Designing a small binder for an MmcQ/YjbR family protein

The target is an MmcQ/YjbR family DNA-binding protein from Bacillota, possibly a single domain of it. The site is built mostly from strands and loops, with aromatic side chains and several lysines. The binder is a helical miniprotein of 64 residues. All structures and outcomes here are computed predictions, and none comes from an experiment.

Target sequence: MTRQELFTWIRQQYGTEPEYPWHDWNAVLRHNDNNKWYGVVLEVSADKLGLPEAGIVDVLNVKSDPLLIGSLRGQDGYFPAYHMNKEKWLSIQLGKPELDDAIKDLLSLSYELTAPKKRNSKLSAKNPGDSANGKEKETDDG

Starting binder: MNLTPRQREKLERFIEELEKNPGEPIDPDRVLEVMIGIGNEEAIDIINSQGDDVTIEHLKELLQ

The predicted pose of the binder on its target:
Amino acid sequence: MTRQELFTWIRQQYGTEPEYPWHDWNAVLRHNDNNKWYGVVLEVSADKLGLPEAGIVDVLNVKSDPLLIGSLRGQDGYFPAYHMNKEKWLSIQLGKPELDDAIKDLLSLSYELTAPKKRNSKLSAKNPGDSANGKEKETDDG
Amino acid sequence: MNLTPRQREKLERFIEELEKNPGEPIDPDRVLEVMIGIGNEEAIDIINSQGDDVTIEHLKELLQ
């Protein structure tokens, strides 16, 4: 999934546009209602990710839970979050078609974790402990 | 810490913005936006180590 394919997908799923607060190609994916970030697309030198190729790659940063982050980081195309809190965010390399389904799943989770609590009630029902609100480690509303 | 004059100016403006509303919670996304825009890797890492609990004092310490 390329950066442009990702932006087409989020327009269709969430009705949101990428924002460019730094006046470059780095983009913020933000909810329309609470303005929370649910994703960040950053250009990164490949060597900063430990990749053998030369040049710039795109990464998608998503919010996730510490257990899922711990299980994924270090696998091909997953990295400790670039420029963001590594305990709450995860980097996923864009431009790898084999990651398309994972990107959609992880971005959907990030969107739900950052949604207003009223919308988030359906996610909490899918994750037992919704009435306990934020006591389940599988959901991170921070 | 080794901020360039431009990086220092950006951080000082952000601290002034936060000081205008001293009772309001600091938005972690706004902190990230500012720190990524400053682009100082060491400063980004220091602030990220605070998680969502970044304070004005943490930001001022970067100016030391």
């Amino acid at each position: 999934m390329t950066r442009q394919e990702l932006f087409t997908w989020i327009r269709q799923q969430y009705g949101t546009e990428p924002e460019y607060p730094w006046h470059d190609w780095n983009a913020v994916l933000r909810h329309n209602d609470n303005n929370k970030w649910y994703g960040v697309v950053l250009e990164v030198s490949a060597d900063k990710l430990g990749l053998p190729e030369a040049g710039i790659v795109d990464v998608l940063n998503v919010k996730s839970d510490p257990l899922l982050i711990g299980s994924l980081r270090g696998q091909d195309g997953y990295f400790p979050a670039y420029h963001m809190n590594k305990e709450k965010w995860l980097s996923i390399q864009l431009g790898k078609p084999e990651l398309d389904d994972a990107i959609k799943d992880l971005l959907s989770l990030s969107y739900e974790l950052t949604a207003p609590k009223k919308r988030n009630s359906k996610l909490s029902a899918k994750n037992p402990g919704d009435s306990a609100n934020g006591k389940e480690k599988e959901t991170d509303d921070g | 810490m080794n901020l360039t004059p431009r990086q220092r100016e950006k951080l000082e403006r952000f601290i002034e913005e936060l000081e205008k509303n001293p009772g309001e919670p600091i938005d972690p996304d706004r902190v990230l936006e500012v720190m990524i825009g400053i682009g100082n890797e060491e400063a980004i890492d220091i602030i990220n180590s605070q998680g969502d609990d970044v304070t004005i004092e943490h930001l001022k310490e970067l100016l030391q």

The binder's second helix lies against target W22 and W37, and its third runs past H83, M84 and N85. Every mutation is in the binder, and each variant is built on and compared with the best design so far.

What does I44N do, replacing a third-helix isoleucine that rests against target H83? The modelled interaction gets weaker. Asparagine only grazes H83, and binder E41 loses its contact with that histidine too. A smaller, polar side chain probably supports the ring less well.

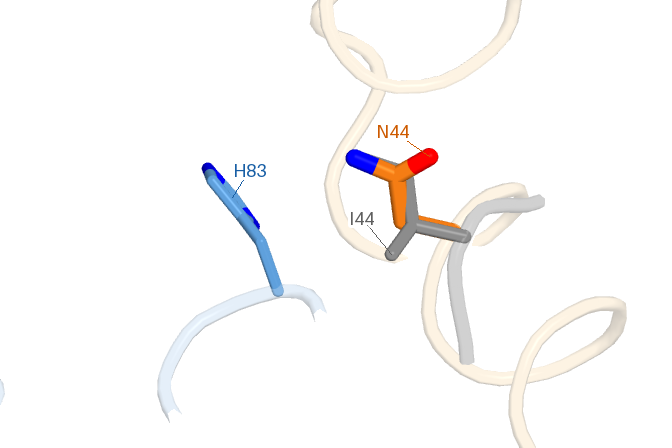
I44N beside target H83, with the old side chain gray, the new one orange and target residues blue. Each close-up shows one of several predicted models, with close polar atoms joined by dashes; a bond that most other predictions lack is treated as absent in the text.

How does D29M fare, given that this second-helix aspartate touches target W37 and hydrogen-bonds to its backbone? Computed binding goes down. Methionine still touches the tryptophan but gives up the hydrogen bond, a likely cost. The binder's links from E41 to H83 and from D52 to K88 also disappear.

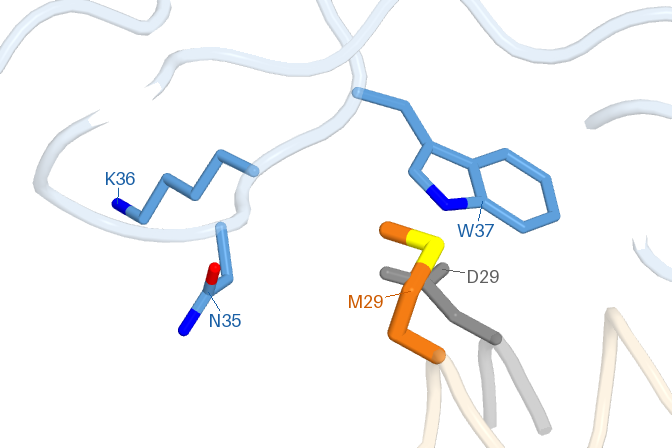
D29M with target N35, K36 and W37.

What about D29P+E33H+I44T? Besides D29 and I44, this changes E33, which lies against target P21, W22 and W37. The variant is far less likely to bind, by the model, and cannot be placed reliably. Proline lacks aspartate's hydrogen-bonding side chain, but the blame cannot be assigned to any one mutation.

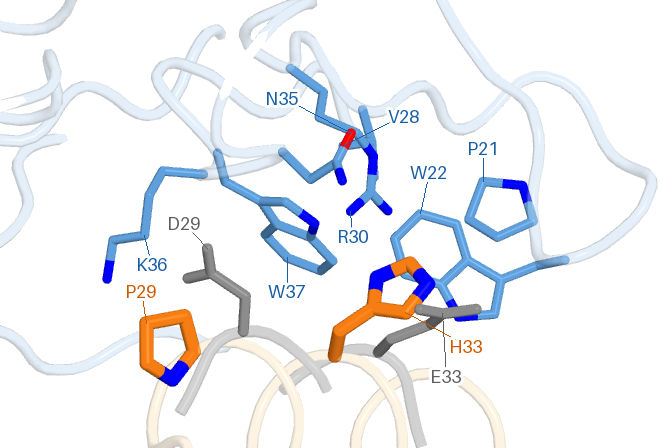
D29P+E33H overlaid on the earlier pose, near target P21, W22 and W37.

Now take I36V: what happens when the second-helix isoleucine touching target W22 and H83 loses one carbon? Computed binding drops sharply. Valine keeps W22 but no longer reaches H83, which suggests that this position needs enough length to span both rings.

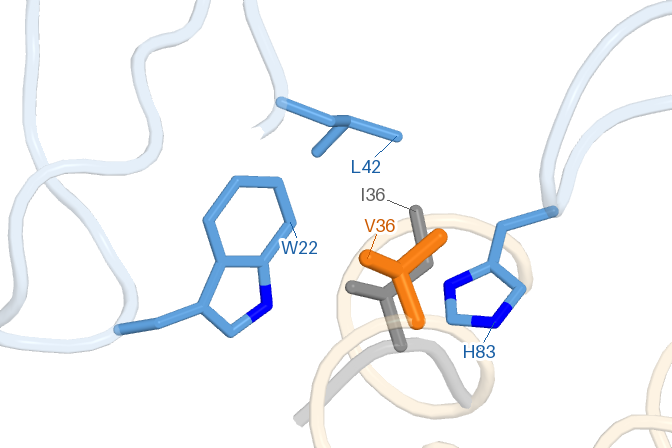
I36V with target W22, L42 and H83.

Binder E41, in the third helix, forms a salt bridge with target K48 and a hydrogen bond with H83. What follows from E41R? The modelled interaction gets much weaker, and no dependable arrangement emerges. Arginine would put a positive charge near the lysine, plausibly turning attraction into repulsion.

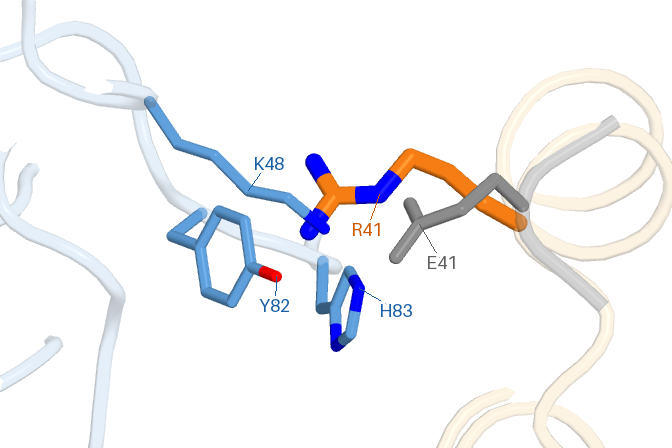
E41R overlaid on the earlier pose, with target K48, Y82 and H83.

How does I44V compare, keeping the residue against target H83 hydrophobic while shortening it? It is predicted to weaken binding. Valine still touches H83, yet binder E41 loses its hold on the histidine, just as with asparagine. Isoleucine's full bulk may help keep this cluster together.

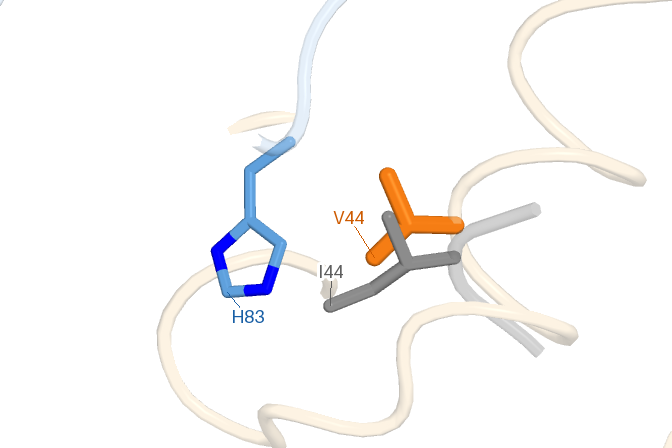
I44V next to target H83.

And L32M, at a second-helix leucine nestled against target W37 and M84? Computed binding goes up. Methionine keeps those neighbors and also reaches W89, perhaps because its unbranched chain adapts readily to the space. L32M is carried forward.

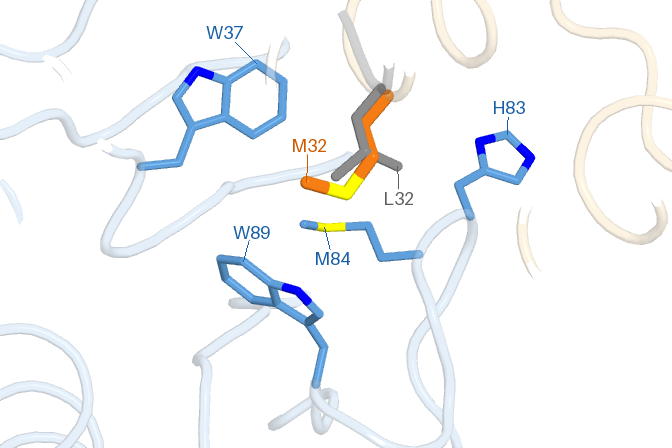
L32M among target W37, H83, M84 and W89.

What comes of E33P+G37K+N48K? Binder E33 lies on target P21, W22 and W37, G37 skims W22, and N48 in the third helix hydrogen-bonds to the backbone of H83 and M84. The combination is predicted to weaken binding greatly, leaving its position uncertain. Proline may disrupt the helix, and the lysines may suit this lysine-rich surface poorly, but their effects cannot be separated.

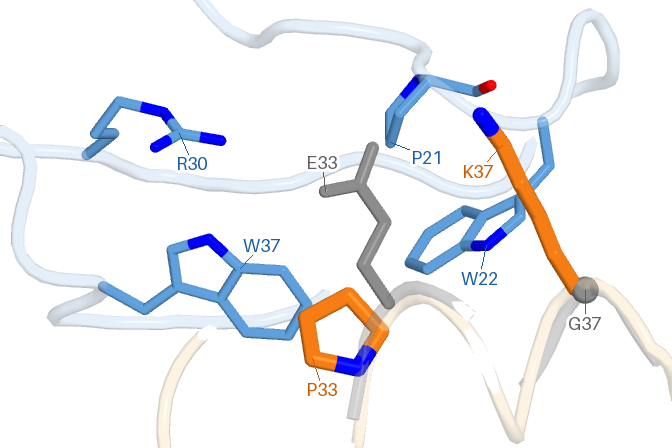
E33P+G37K overlaid on the earlier pose, with target P21, W22, R30 and W37.

What of I36L+N48A+G51Q? Binder I36 spans target W22 and H83, N48 bonds to the backbone at H83 and M84, and G51, in a loop, just brushes N85. The modelled interaction gets stronger. Leucine adds contact with W37, and glutamine lies against N85 and K88. Alanine gives up asparagine's bonds to H83 and M84 but still touches M84 and keeps a backbone hydrogen bond to N85. Binder D45 and S49 gain hydrogen bonds to H83 and N85, respectively. A closer fit may explain the gain, though no single mutation can claim it. All three are carried forward.

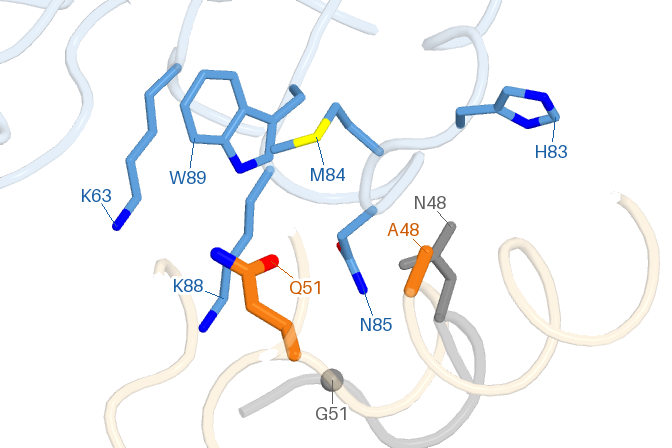
N48A+G51Q near target H83, M84, N85 and K88.

In this design, binder M32 touches only target W37. What does M32T do? Computed binding stays about the same. Threonine touches W37 and M84, while contacts elsewhere shift, including loss of the bond from binder D45 to H83. Methionine stays, although its long reach appears dispensable in this setting.

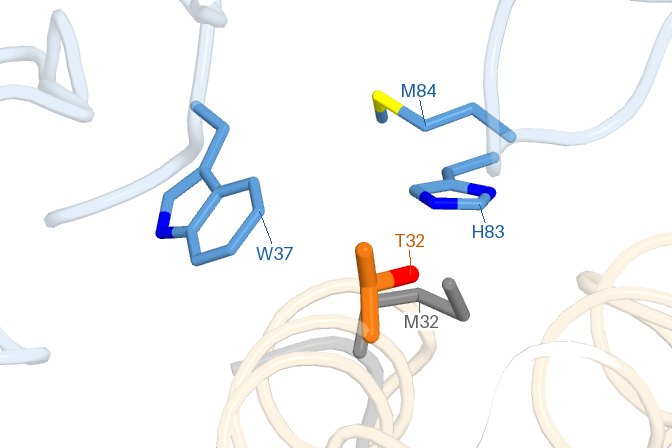
M32T with target W37, H83 and M84.

How does E33F+E41R+D45S turn out? It replaces the binder's acidic residues at target W22, K48 and H83, respectively. By the model, this variant is much less likely to bind, and its placement is unreliable. E41R was very damaging alone and may be sufficient here, so little can be learned about the other two.

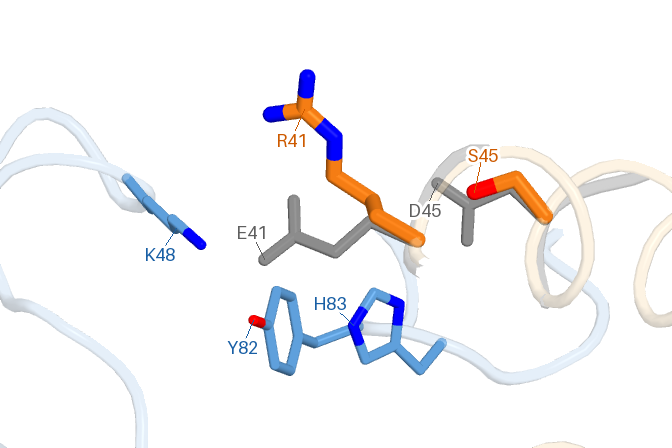
E41R+D45S overlaid on the earlier pose, with target K48, Y82 and H83.

Binder A48 sits against target M84, with its backbone bonded to N85. What is the effect of A48L? Computed binding falls steeply. Leucine touches H83 and M84, but the N85 bond is gone, as are binder contacts from L36 to W37 and from E41 and D45 to H83. The bulky side chain probably props the helix away from the target's loop.

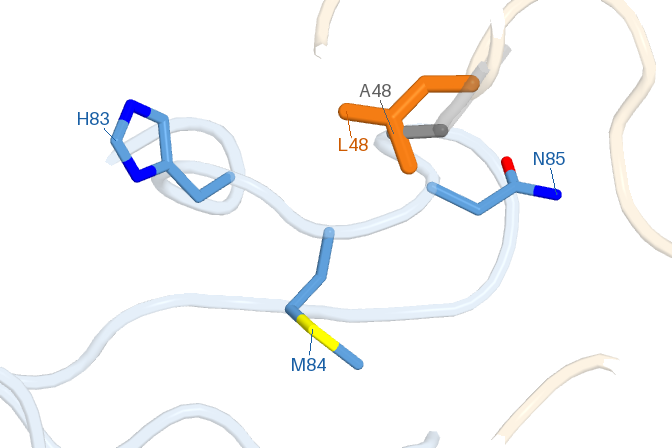
A48L against target H83, M84 and N85.

What happens with E41Q, which keeps the shape of the glutamate paired with target K48 but removes its charge? The modelled interaction weakens. A hydrogen bond replaces the salt bridge, and both this residue and binder D45 lose contact with H83. Together with the larger predicted loss for arginine, this points to a preference for negative charge.

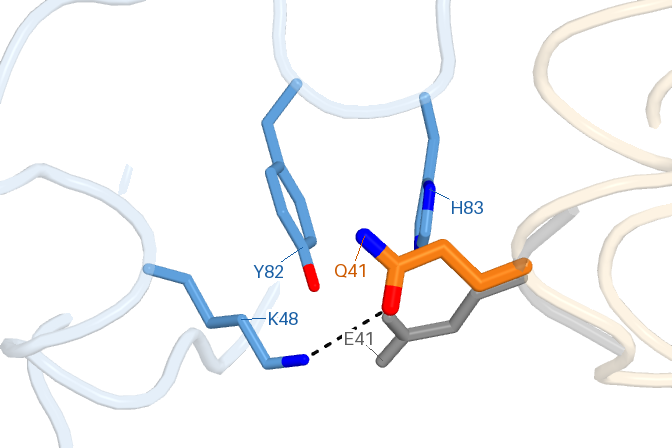
E41Q with target K48, Y82 and H83.

Where does G37N lead, adding a side chain to the second-helix glycine that skims target W22? It is predicted to weaken binding. Asparagine hardly engages W22 either, while binder L36 loses W37, and E41 and D45 lose H83. The local contacts offer no clear cause, though the extra bulk may shift the helices.

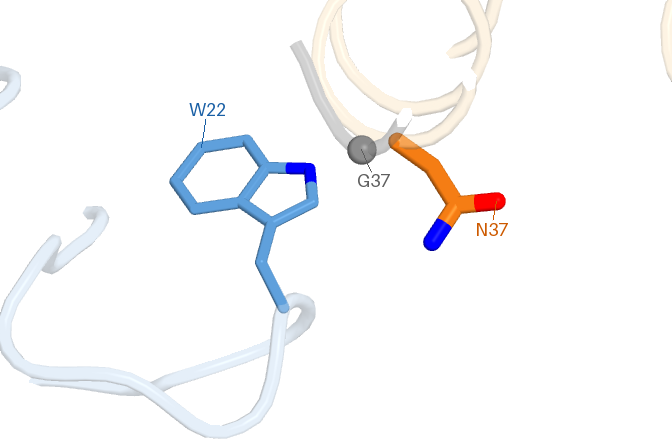
G37N near target W22.

What does Q51F bring to the binder loop, where glutamine lies against target N85 and K88? Computed binding is essentially unchanged. Phenylalanine keeps N85 and trades K88 for E87, so an aromatic ring seems to offer no advantage on this polar patch. Glutamine stays.

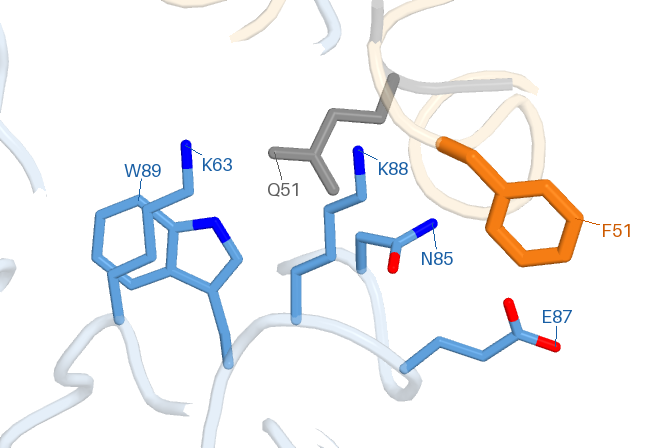
Q51F with target N85, E87 and K88.

And what about Q51G, which removes that same side chain from N85 and K88 and restores the starting residue? The variant is more likely to bind, by the model. Glycine makes only faint contact with N85, so contacts do not explain the gain; its backbone freedom may suit the loop. Q51G is carried forward, and the earlier improvement now appears to rest on I36L, N48A or both.

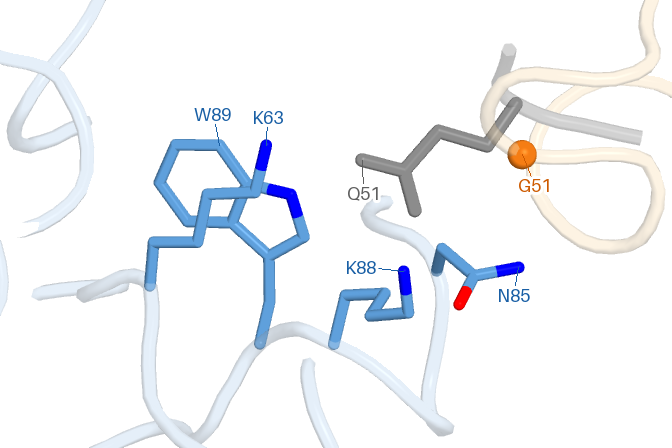
Q51G with target K63, N85, K88 and W89.

What results from D29E+E33P+A48K? Binder D29 and E33 now form salt bridges with target K36 and R30, respectively, alongside their tryptophan contacts, and A48 rests on M84. The modelled interaction gets far weaker, with no trustworthy placement. Proline within a helix and a long side chain at position 48 are both plausible causes, but neither is tested alone here.

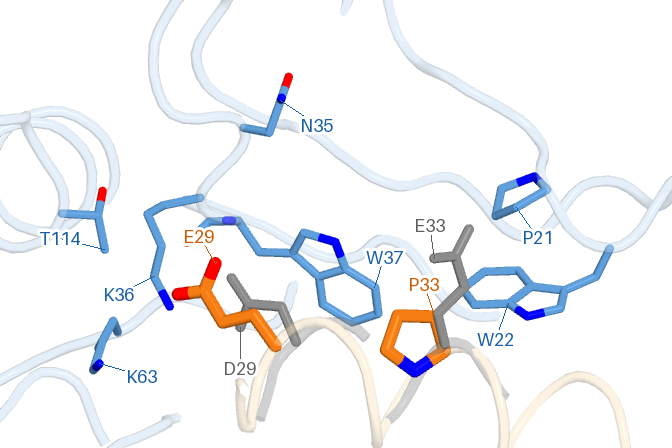
D29E+E33P overlaid on the earlier pose, near target P21, W22, K36 and W37.

The best design overall is the starting binder with L32M+I36L+N48A. Its computed binding is far stronger than at the start, and its interface is predicted with confidence.

Final binder: MNLTPRQREKLERFIEELEKNPGEPIDPDRVMEVMLGIGNEEAIDIIASQGDDVTIEHLKELLQ

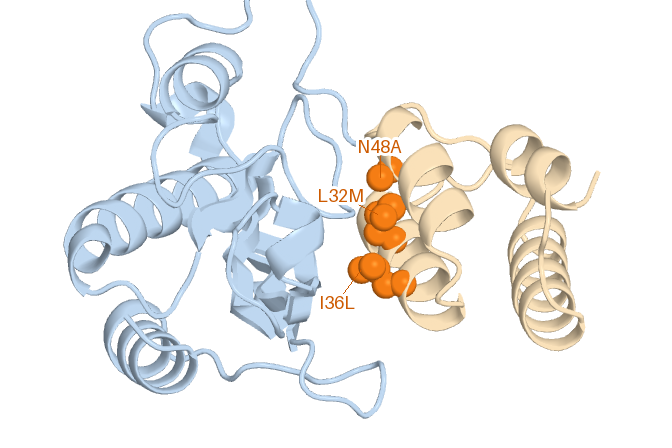
The final complex, with the target pale blue, the binder pale orange and side chains that differ from the start shown as orange spheres.

For this target, the predictions favor hydrophobic cover for W22, W37 and H83. Binder position 36 does well with a leucine that reaches across these rings, and position 44 with isoleucine against H83. Position 32 is more forgiving, accepting methionine or threonine against W37.

Around that core, the predictions favor acidic residues. The clearest cases are binder E41, facing target K48, and D29, which bonds to the backbone of W37 and pairs with K36. Binder D27 with K36, E33 with R30 and the tryptophans, and D45 with H83 complete the modelled pattern, though none is tested alone.

Small residues are favored elsewhere: glycine at binder positions 37 and 51, and alanine at 48, where the backbone of A48 and S49 bonds to target N85. The predictions argue against shortening 36 or 44, putting a bulky residue at 48, and neutralizing or reversing the charge at 41. Proline in the second helix is also suspect, although it appears only alongside other mutations.